Scientist: The target is the ribonuclease P protein component from Bacillota.

Target sequence: MEECILERLASKEDFRRVYAGGNLKYGRYVVVTALPVDEEIVRVGFSVGRKVGNAVTRNRIKRRMREIVRGVSPELAPGYHIVIGAKRSSAAASFADLRADLLKAMQGLRCLPRMMNGGENA

Starting minibinder: DNELKKYLEEIKRLYEQIKILLEEGKDEEAEKVAEKLVELIKKVQPKSENELSYAFAIKIKAIAAILGGDDFSDIEFDAF

Every structure and effect on binding here comes from computation, not measurement.

What happens when the binder takes L22E, K42F and I75V?

Colleague: It is predicted to bind more weakly. Binder Leu22 and Lys42 only graze the target, while its Ile75 rests on target Ser47. The variant has no reliable pose, so contacts cannot explain the loss. The start remains the incumbent.

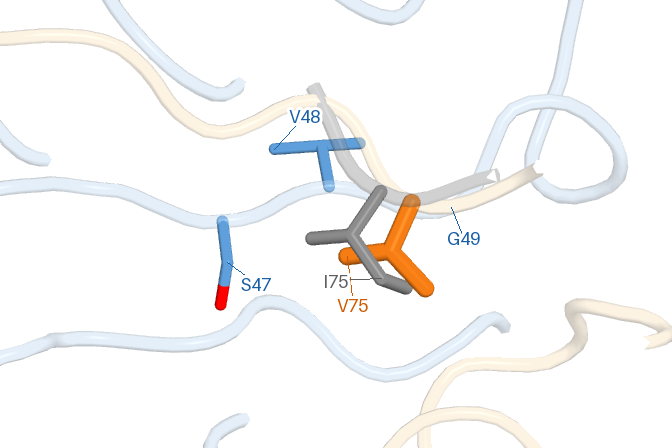
Binder swap I75V beside target Ser47, Val48 and Gly49, with the old side chain gray, the new one orange and target residues blue. The close-ups each come from a single predicted structure, whose polar contacts are dashed; the text follows the consensus of the predictions, so the two can differ.

Scientist: What about E35F, D74E, D78Y and A79E?

Colleague: They are predicted to destabilize the complex greatly, and the binder's placement becomes uncertain. D78Y removes an acid that pairs with target Lys62 and Arg66, a plausible cost, though any of the swaps could contribute.

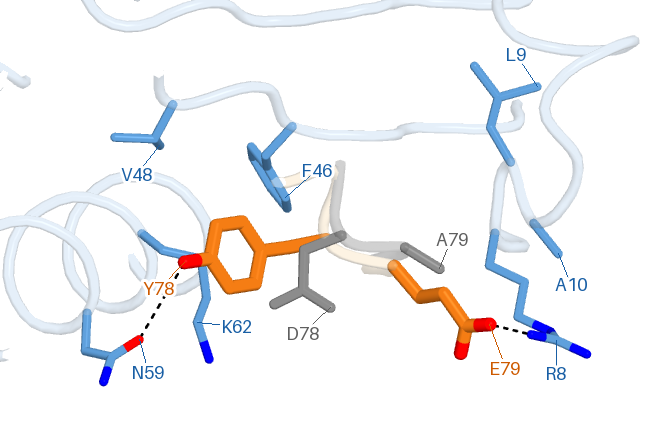
D78Y and A79E near target Arg8, Phe46 and Lys62.

Scientist: And I75M with F77H?

Colleague: That design is predicted to bind much more tightly and becomes the incumbent. At binder position 75, the longer, flexible methionine extends the contact from target Ser47 to Val48 and Gly49. Binder His77 gives up phenylalanine's packing against target Lys12 and Tyr19, but keeps Phe15 and hydrogen-bonds to Ser47. Added reach and a polar partner for the serine may both help.

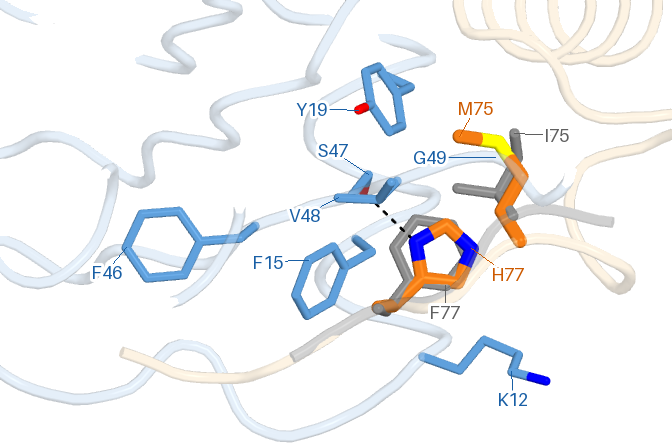
F77H and I75M with target Phe15, Ser47, Val48 and Gly49.

Scientist: How do A34L, D78E and A79S fare on that background?

Colleague: They are predicted to stabilize the complex, and all carry forward. Binder Leu34 packs against target Tyr26, which alanine hardly reaches. Binder Glu78, one carbon longer than aspartate, bridges to target Arg66 as well as Lys62, restoring a pairing lost in the previous round. Binder Ser79 adds a hydrogen bond to the backbone of target Leu9. No swap can be credited alone.

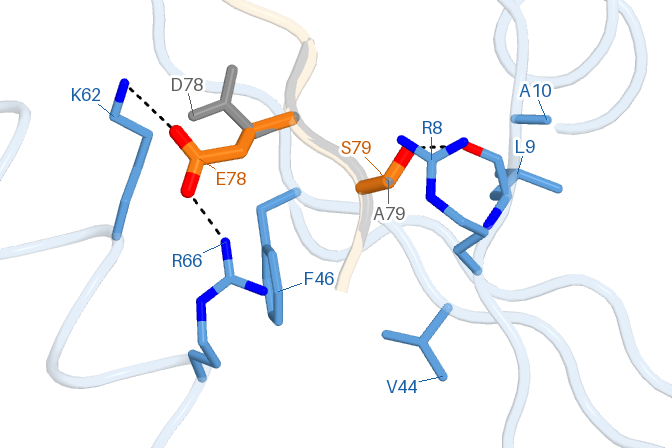
A79S and D78E beside target Leu9, Lys62 and Arg66.

Scientist: What comes of D27E, E35R, F72Y and M75I?

Colleague: The variant is predicted to bind more weakly, so the incumbent stays. Binder positions 27 and 35 keep their partners. Binder Tyr72 gains hydrogen bonds to the target backbone but leaves target Phe15, and isoleucine at 75 loses target Val48 and Gly49. The lost packing may outweigh the new bonds.

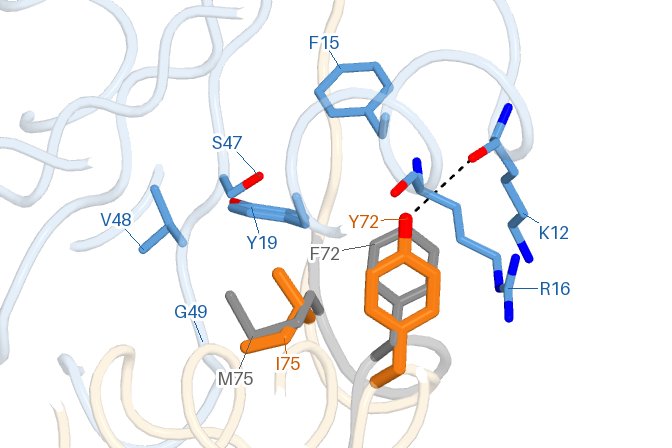
F72Y and M75I with target Phe15, Arg16, Tyr19 and Ser47.

Scientist: Suppose the swaps are D27S, F56H and D74Y.

Colleague: They are predicted to destabilize the complex and are dropped. Binder His56 still sits against target Ala20, but replacing the two aspartates removes salt bridges to target Arg88 and Arg50, which seems the likelier cause.

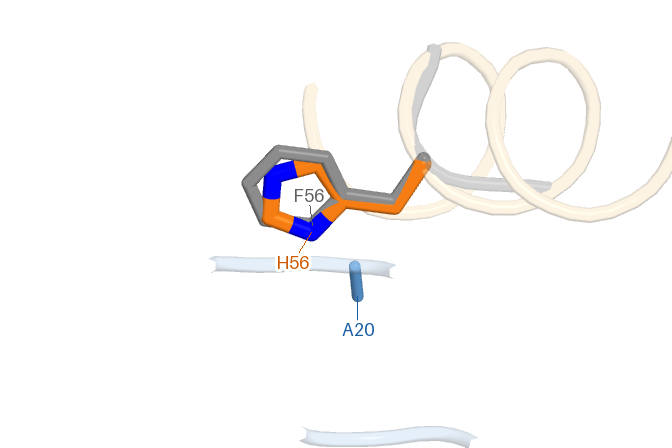
F56H beside target Ala20.

Scientist: What do E35D, K59R, I63L and F80V do?

Colleague: Together they are predicted to stabilize the complex, giving a new incumbent. Binder Asp35 adds a hydrogen bond to target Tyr26. Binder Arg59 keeps lysine's bonds to the backbone of target Tyr19, Ala20 and Gly22 and also touches Gly21; a positive group suits the exposed carbonyls at a helix end. Binder Leu63 retains target Tyr19 and Leu24. Binder Val80 packs less widely than phenylalanine but still meets the hydrophobic target residues Leu6, Val44, Phe46 and Val69. The contributions cannot be separated.

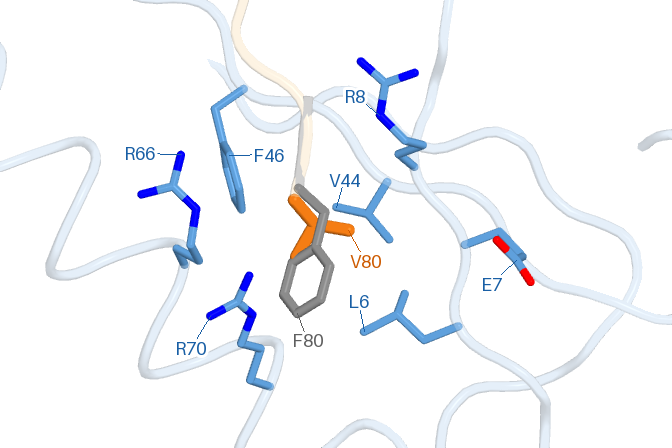
F80V among target Leu6, Val44, Phe46 and Arg66.

Scientist: And a round with L67T and E78H?

Colleague: This variant is predicted to bind far more weakly and is set aside. Binder Thr67 gains a hydrogen bond to target Ser47 but loses the backbone bond to Gly49. Binder His78 loses glutamate's salt bridges to target Lys62 and Arg66 and its backbone pairing with Phe46. The binder shifts, suggesting that these contacts help hold it in register.

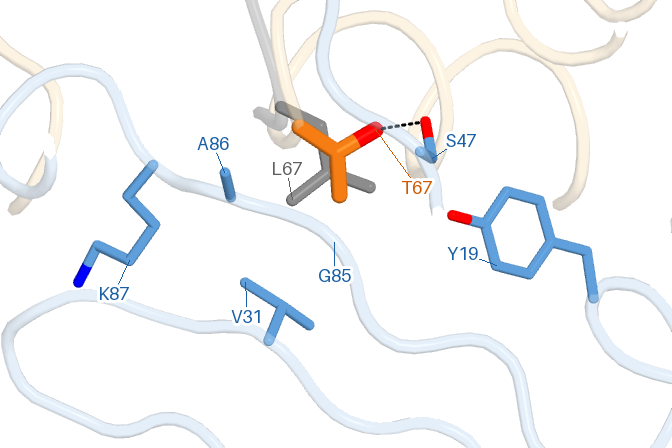
L67T near target Val31, Ser47 and Gly85.

Scientist: How about R59S, L67Q, F72L and D74G?

Colleague: They are predicted to destabilize the complex severely, leaving no trustworthy pose. In the incumbent, which stays, Leu67 lies against target Val31 and Gly85, and Phe72 against target Lys12, Phe15, Arg16 and Tyr19. The swaps may erode that packing while removing arginine's hydrogen bonds and aspartate's salt bridge.

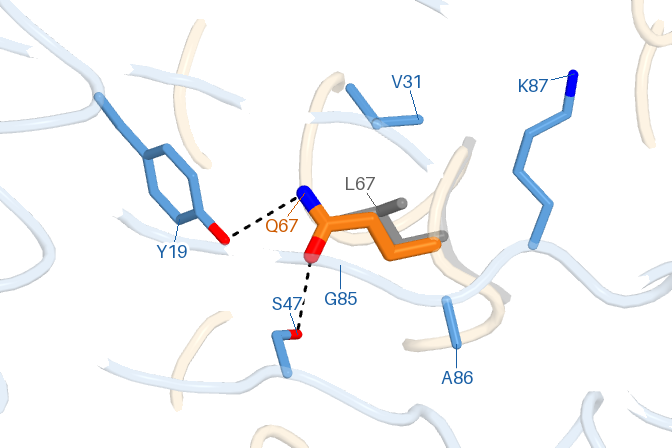
L67Q with target Tyr19, Val31 and Gly85.

Scientist: What follows from E49S and V80Q?

Colleague: The binder is predicted to bind much more weakly, so neither is kept. Binder position 49 has no stable target contact either way. Binder Gln80 loses valine's packing and its backbone bond to target Val44, probably because a polar amide suits that hydrophobic patch poorly.

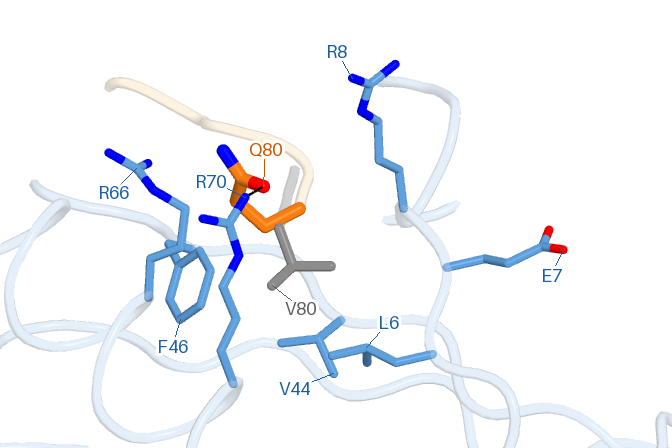
V80Q near target Leu6, Val44 and Phe46.

Scientist: And F72E with V80A?

Colleague: The pair is predicted to destabilize the complex greatly and is discarded. Binder Glu72 forms a salt bridge with target Arg16 but loses the ring's contacts with Lys12, Phe15 and Tyr19. Binder Ala80 keeps target Val44 and Phe46 but falls short of Leu6 and Val69. The new charge pair apparently cannot replace so much nonpolar contact.

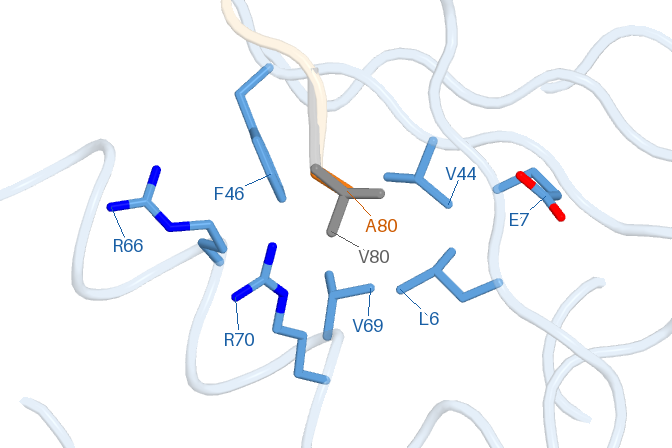
V80A among target Leu6, Val44, Phe46 and Val69.

Scientist: Where do L63M, H77Q and E78K lead?

Colleague: To a design predicted to bind far more weakly, so the incumbent holds. Binder Met63 adds contact with target Thr33, but binder Gln77 loses histidine's steady contacts, and the pose moves. Binder Lys78 puts a positive charge where glutamate pairs with target Lys62 and Arg66, so repulsion plausibly contributes.

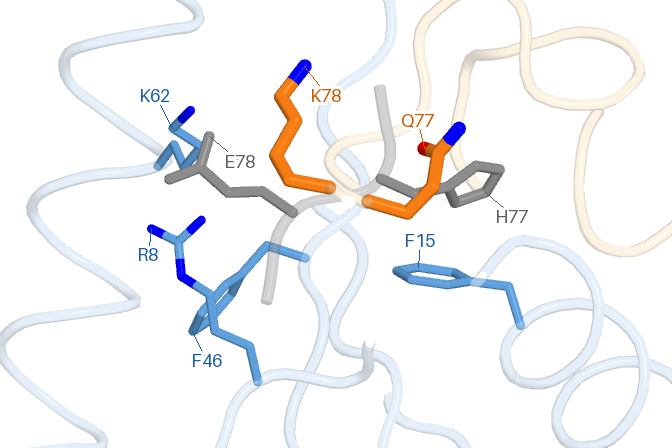
E78K and H77Q near target Arg8, Phe15, Phe46 and Lys62, with the old binder overlaid on the new pose.

Scientist: What about L37I and L52T?

Colleague: With them the binder is predicted to bind more tightly, and it becomes the incumbent. Neither position touches the target consistently before or after, so the contacts do not explain the gain.

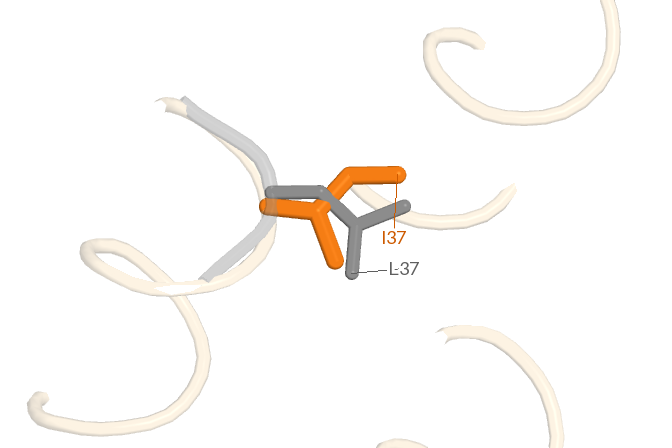
L37I, with no target residue near enough to draw.

Scientist: How does it respond to F56L and R59Q?

Colleague: They are predicted to destabilize the complex and are left out. Binder Leu56 still meets target Ala20. The shorter, neutral binder Gln59 keeps bonds to target Tyr19 and Ala20 but loses Gly21 and Gly22, perhaps capping that helix less fully.

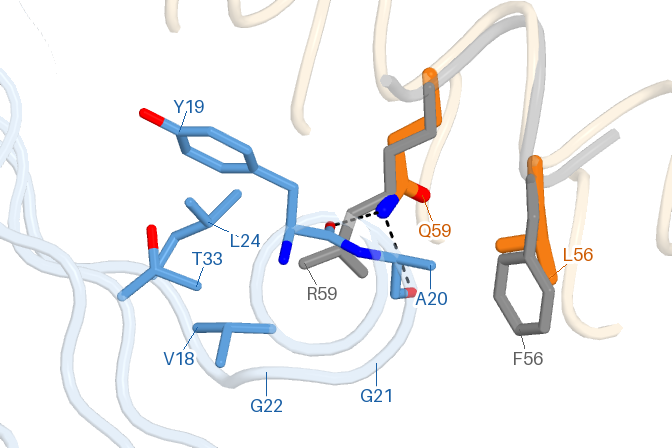
R59Q and F56L beside target Tyr19, Ala20, Gly21 and Gly22.

Scientist: And F56V with E76M?

Colleague: That version is predicted to bind more weakly and is not retained. Binder Val56 keeps target Ala20. Binder Met76 preserves the backbone bond to target Val48 but cannot form glutamate's salt bridges with Arg58 and Lys62. The lost charge may matter, though every round replacing binder Phe56 also loses ground.

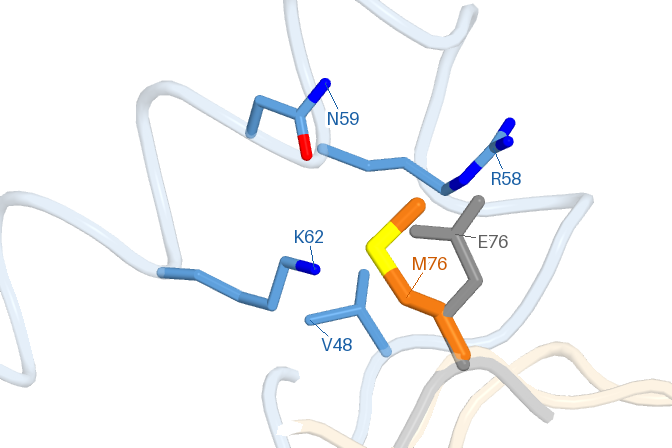
E76M near target Val48, Arg58 and Lys62.

Scientist: What happens with E31K and L63K?

Colleague: They are predicted to destabilize the complex sharply, with no dependable pose, and are rejected. E31K reverses a charge paired with target Lys87, and L63K puts a charge where leucine packs against target Tyr19 and Leu24. Either could be responsible.

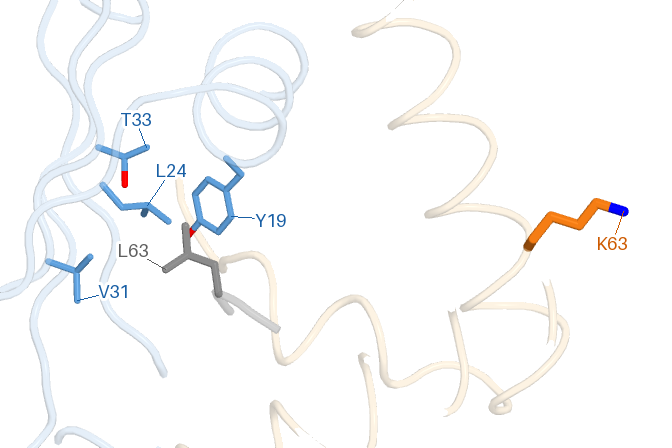
L63K near target Tyr19 and Leu24, with the variant overlaid on the earlier design's pose.

Scientist: Which design is best overall?

Colleague: The one carrying A34L, E35D, L37I, L52T, K59R, I63L, I75M, F77H, D78E, A79S and F80V. It is predicted to bind much more tightly than the start, with a confidently modelled interface.

Final sequence: DNELKKYLEEIKRLYEQIKILLEEGKDEEAEKVLDKIVELIKKVQPKSENETSYAFAIRIKALAAILGGDDFSDMEHESV

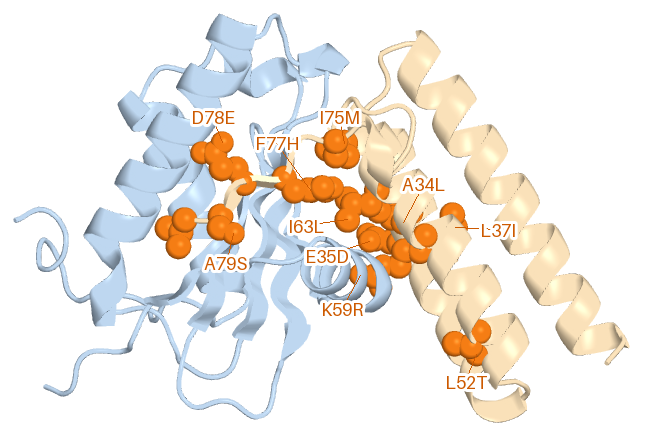
The final complex, with the target pale blue, the binder pale orange and side chains changed from the start as orange spheres.

Scientist: So what does this target want from a binder?

Colleague: The predictions favor a binder strand paired with the target backbone at Phe46 and Val48, with acids at binder positions 76 and 78 facing target Arg58, Lys62 and Arg66. Further acids at binder 27, 31, 70 and 74 meet other basic residues.

On the binder, they also favor nonpolar side chains at 34, 60, 63 and 67, phenylalanine at 56 and 72, methionine at 75, and a hydrophobic residue larger than alanine at 80. Its Asp35, Arg59, His77 and Ser79 supply hydrogen bonds.

They disfavor removing or reversing the salt-bridging acids, and putting small or polar residues at the packing sites. Because the swaps come in groups, each single-position preference remains an inference.